Q: The target is a PBS lyase HEAT repeat-like domain protein from Myxococcaceae: MKDIVGSDRRAIVNAATLLSGDPTTTGELLELLKVENRAEPRQGILHALSWHGDLRTWGLMVRILADDNEDPKVRGQAAEGLAYMFDLVKADSPEFELAVKTLLEALSDPSLEVRYNAIFAIGATKHPPLIPALEALLGDSTPVPGWGDTIGRKAADAIEWLAWSKSS

The starting minibinder is: MKKKRVRGILQVDEDEDSTLTLELDDDTTVEVTVNGNDVTVTVNGDEENSATVDAGRLKLVTLDDVDFVVRPNDFGQVVVFIEKIKD

A: All structures and binding effects discussed here are predicted by computation, not measured.

Q: Following F81→V in the binder's strand 8, how does binding compare with the start?

A: It is predicted to be comparable. F81 rests against target A83, Y84, F120 and W161, while valine only grazes W161. A new salt bridge from binder R71 to target E80 may compensate. The starting design stays.

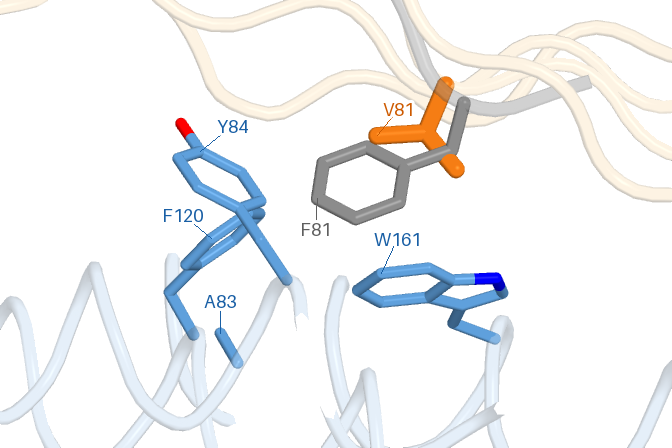
F81→V near target Y84, F120 and W161, with the old side chain gray, the new one orange and target residues blue. In every panel, a dashed line is a polar contact in that particular model; a bond that most other predictions lack is treated as absent in the text.

Q: Is the loop replacement D74→H affinity-enhancing, affinity-reducing or affinity-neutral?

A: Affinity-neutral in the prediction, so it is not kept. Histidine gives up salt bridges to target R9 and K73, but escapes the like charge of target E113 and adds hydrogen bonds to target Q77 and E80, plausibly an even trade.

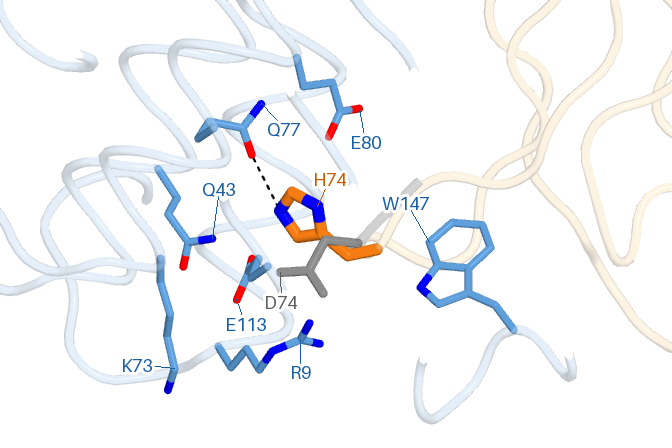
D74→H among target R9, K73, Q77 and E80.

Q: How do R5→Y in strand 1 and F81→I affect recognition of the target?

A: Predicted recognition is essentially unchanged. Tyrosine still touches target D87 but loses arginine's contact with K126 and hydrogen bond to the A124 backbone. Isoleucine reaches only target Y84. The contacts don't explain why these losses are tolerated, and neither replacement is kept.

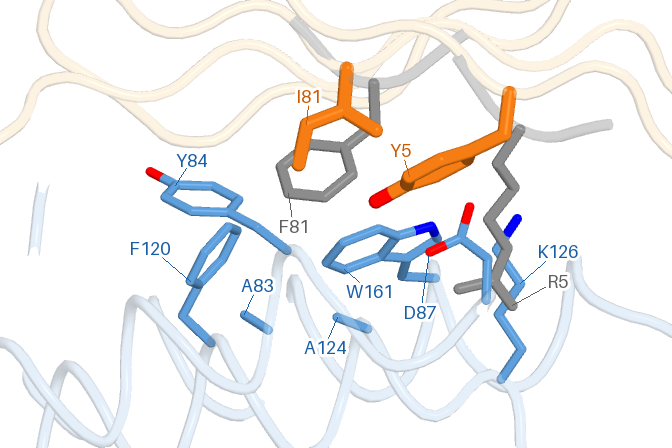
R5→Y and F81→I near target Y84, D87 and K126.

Q: Can I order E83→K, in strand 8, without losing binding?

A: Yes, predicted binding holds steady. Glutamate barely reaches target K126, whereas lysine hydrogen-bonds to target S168 and the W164 backbone. Binder D74 loses its salt bridge to target R9, perhaps cancelling the gain. The start remains the best design so far.

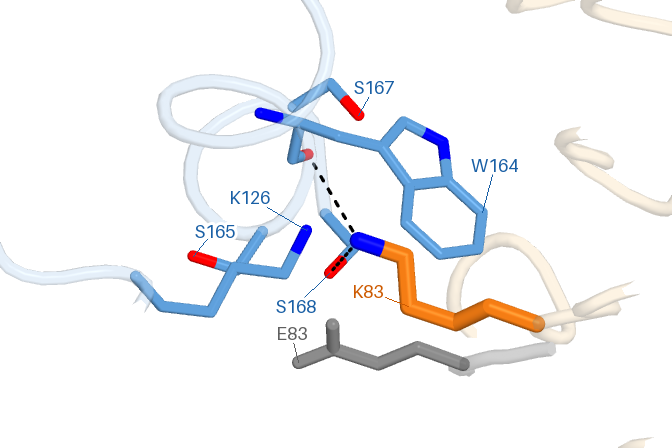
E83→K near target K126, W164 and S168.

Q: Suppose the loop replacements G56→M and L58→I are introduced. What happens?

A: Little change in binding is expected, and neither is adopted. Methionine leans on target W147, which glycine hardly touches. Isoleucine keeps leucine's contacts with target F120 and D157 but exchanges W161 for K154.

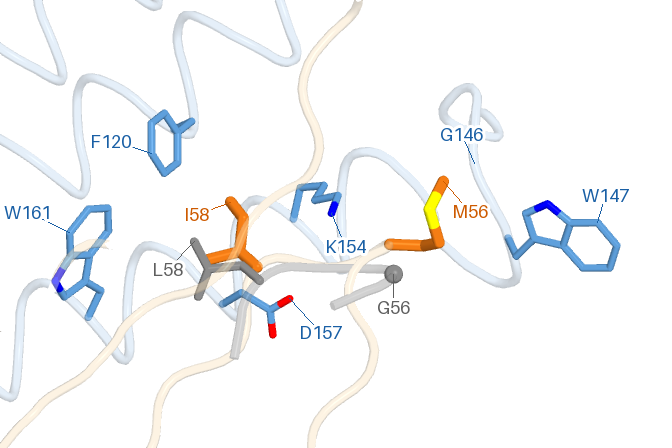
G56→M and L58→I near target F120, W147 and W161.

Q: Choose one label for V61→K, R71→K and F75→L together: beneficial, detrimental or neutral.

A: Neutral, by prediction, so the start stays. Position 61, in strand 6, only brushes target W164 either way. In strand 7, lysine retains arginine's contact with target F120, adding a salt bridge to E80 and a hydrogen bond to N117. In the loop, leucine still meets target V13, Q43 and H47 but loses G44.

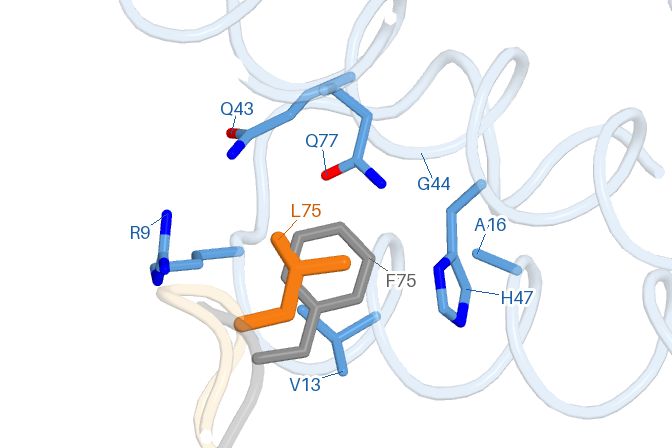
F75→L beside target V13, Q43, G44 and H47.

Q: Following I9→R in strand 1 and F81→M, how does binding compare?

A: It is predicted to be better, making this mutant the best design so far. Arginine lies against target W51 as isoleucine does, and its polar tip also hydrogen-bonds to target S20. Flexible methionine keeps contact with target Y84, F120 and W161. Binder R71 also pairs with target E80. Neither replacement can be credited alone.

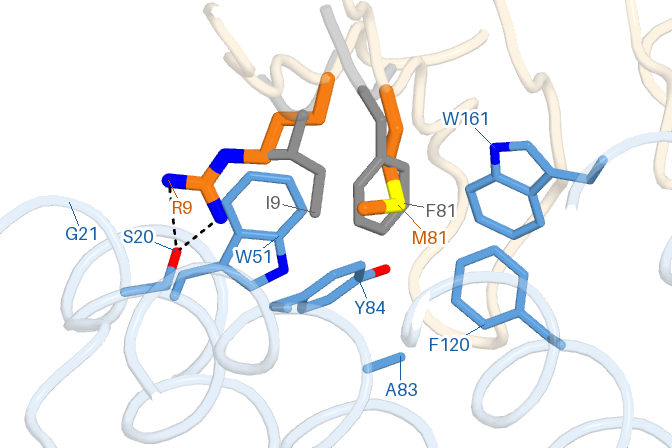
I9→R and F81→M near target S20, W51, Y84 and F120.

Q: How would you categorise R71→E with N73→E, both in strand 7?

A: Strongly affinity-reducing in the prediction, and discarded. No reliable bound arrangement emerges. Binder R71 forms a salt bridge with target E80, and N73 sits at that residue's edge, so glutamates here would plausibly be repelled.

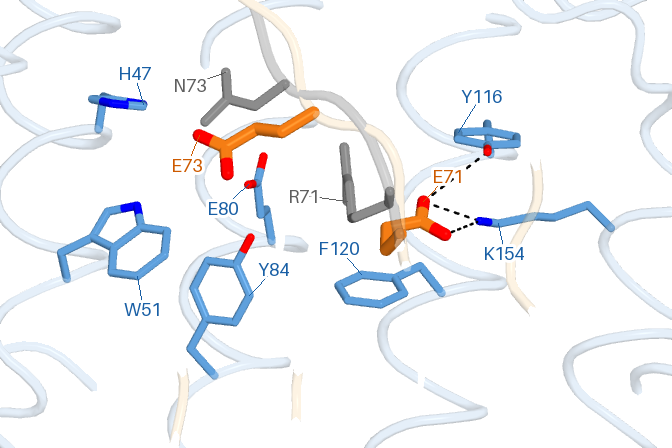
R71→E and N73→E near target H47, E80 and F120.

Q: What does the loop replacement L60→P do to recognition?

A: Predicted recognition improves, and proline is carried forward. Leucine touches target E160 and W161, and proline adds W164. The backbone of binder L58 gains a hydrogen bond to target D157, suggesting that the rigid ring holds the loop in a useful shape.

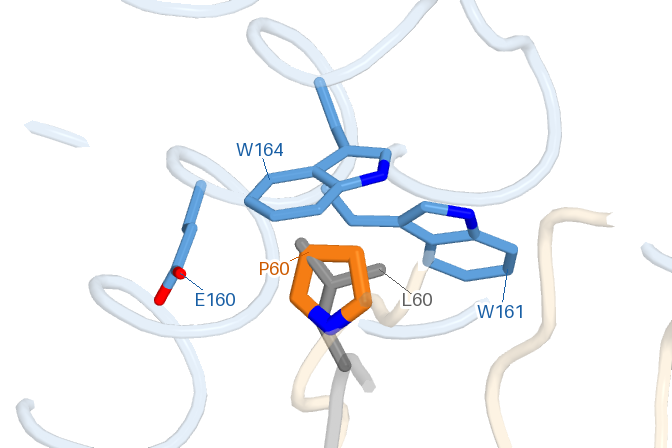
L60→P against target E160, W161 and W164.

Q: Can I order R7→K, Q11→F and T33→V without losing binding?

A: Yes, binding is predicted to improve, and all three are kept. In strand 1, lysine trades arginine's packing against target W51 and Y84 for a salt bridge to D87 and a hydrogen bond to the Y84 backbone. Phenylalanine covers target T17, H47 and W51, where glutamine has no lasting contact. Position 33, in strand 3, stays off the interface. The extra buried surface and charge pairing may both help.

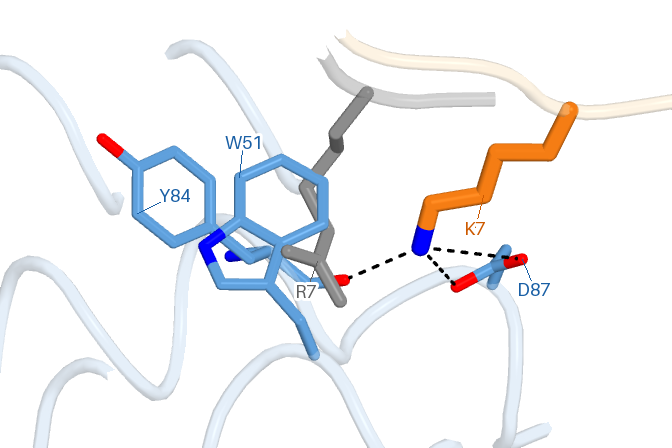
R7→K near target W51, Y84 and D87, with the old binder laid onto the new pose.

Q: Suppose K3→E, V61→G and D67→E go in. What happens?

A: Predicted binding weakens greatly, with no dependable complex, so they are dropped. Beforehand, the binder's loop residue K3 has no stable target contact, V61 skims target W164, and D67 in strand 7 rests on it. Glycine might destabilise strand 6, but the cause is unresolved.

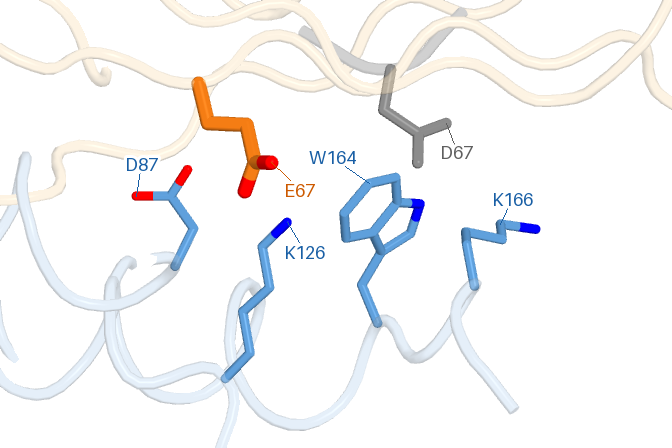
D67→E near target W164 and K166, with the mutant laid onto the earlier design's pose.

Q: Which label fits D74→S, F75→L and I82→V?

A: Strongly detrimental, by prediction, so none is kept. Serine loses aspartate's salt bridge to target K73 and hydrogen bonds to R9 and Q43. Leucine holds target V13 and H47 but loses Q43, while position 82 in strand 8 stays clear of the target. The loop's grip probably loosens.

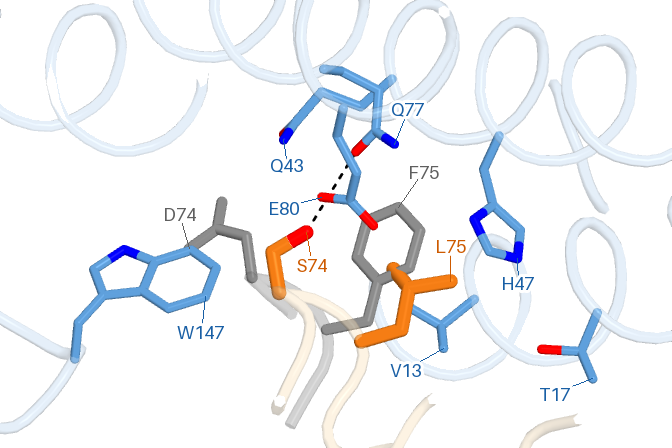
D74→S and F75→L near target V13, Q43 and H47.

Q: Following F68→I and F75→L, how does the binder compare with the best design so far?

A: It is predicted to bind far worse and is set aside. Leucine again loses target Q43, and binder K7 loses its hydrogen bond to target Y84. Position 68, in strand 7, has no steady target contact with either residue, but might support the fold. Leucine is tolerated in the earlier neutral mutant, so it may not be solely responsible.

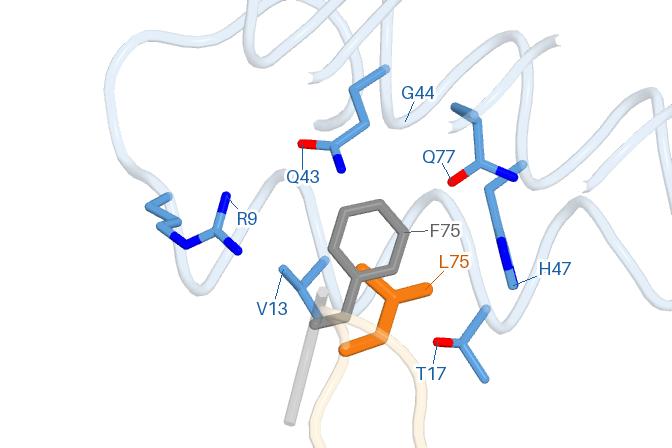
F75→L near target V13, Q43 and H47.

Q: How would you categorise R71→T alone?

A: Affinity-reducing in the prediction, so arginine stays. Threonine still touches target F120 and hydrogen-bonds to K154, but loses the E80 salt bridge and N117 hydrogen bond. Binder K7 also parts from target D87. Together with the lysine and glutamate mutants, this suggests that position 71 suits a long, positive side chain.

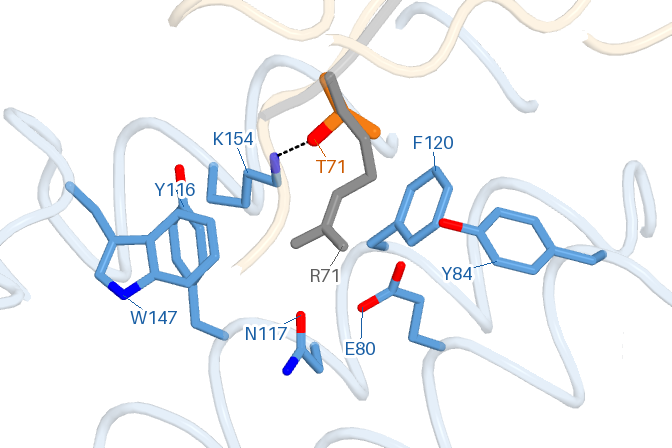
R71→T among target E80, N117, F120 and K154.

Q: How do D13→E in strand 1 and Q77→Y in strand 8 affect recognition?

A: Predicted recognition suffers badly, and both are dropped. Glutamate gains a salt bridge to target R10, where aspartate has no steady contact. Tyrosine trades glutamine's hydrogen bond to target T17 for contact with V13. Binder D74 loses target Q43 and K73, and binder F75 loses H47, so the bulky ring may displace that loop.

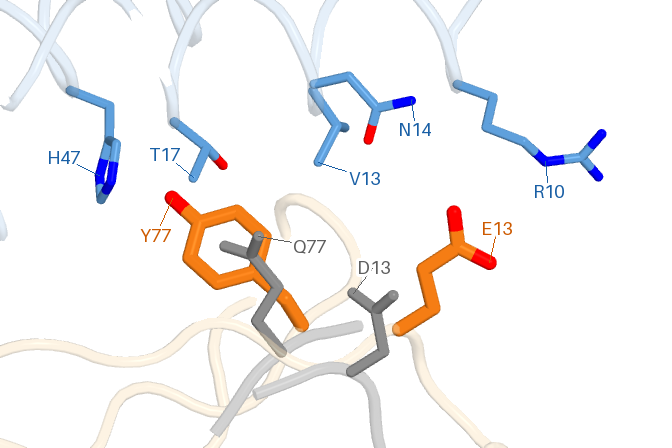
D13→E and Q77→Y near target R10, V13 and T17.

Q: Can I order R57→Q with V79→S without losing binding?

A: No, binding is predicted to drop, so neither is adopted. In the loop, glutamine forfeits arginine's salt bridge to target D157. In strand 8, serine still touches target W51 but hydrogen-bonds to Y84 instead of packing against it, perhaps a poor exchange between aromatic rings. The binder shifts, and its F11 leaves target H47 and W51.

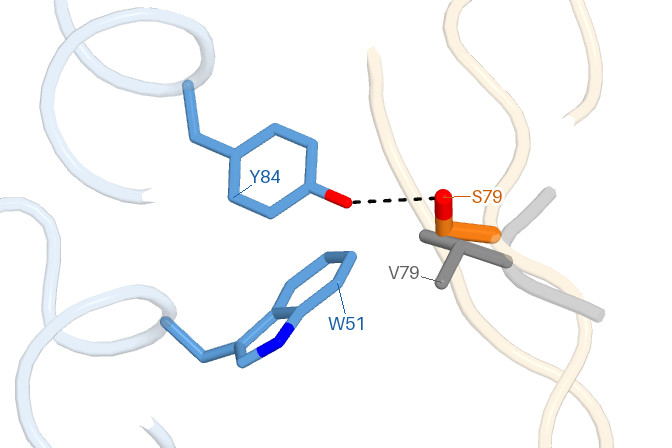
V79→S beside target W51 and Y84.

Q: Which design is best overall?

A: The one carrying R7→K, I9→R, Q11→F, T33→V, L60→P and F81→M, predicted to bind far better than the start: MKKKRVKGRLFVDEDEDSTLTLELDDDTTVEVVVNGNDVTVTVNGDEENSATVDAGRLKPVTLDDVDFVVRPNDFGQVVVMIEKIKD

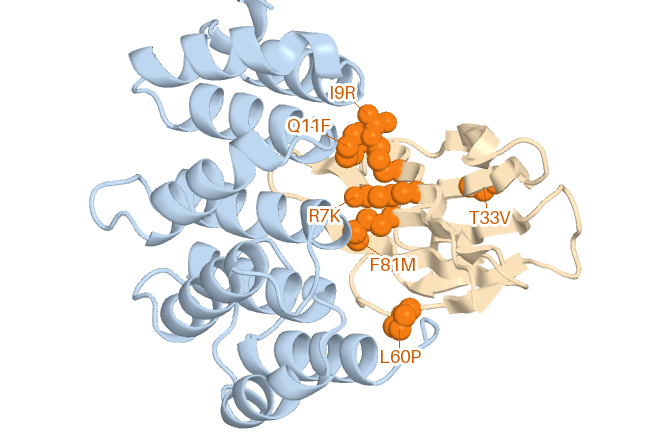
The final complex, with the target pale blue, the binder pale orange and side chains that differ from the start as orange spheres.

Q: What does this target want from a binder?

A: The predictions favor nonpolar cover for its aromatic residues: binder F11 and V79 on target W51, F75 on H47, L58 and M81 on F120, and P60 on W161 and W164. Position 81 tolerates several hydrophobic shapes.

They also favor matched polar partners: binder K7, R57 and R71 facing target D87, D157 and E80, binder R9 reaching target S20, and binder Q77 reaching target T17. Position 74 seems to need a side chain that keeps polar bonds, as aspartate and histidine do.

They disfavor a short side chain at binder position 71. With less certainty, because these replacements come in groups, they also disfavor acids at 71 and 73, serine at 74 or 79, tyrosine at 77, and changes that may unsettle the strands, such as glycine at 61 or isoleucine at 68.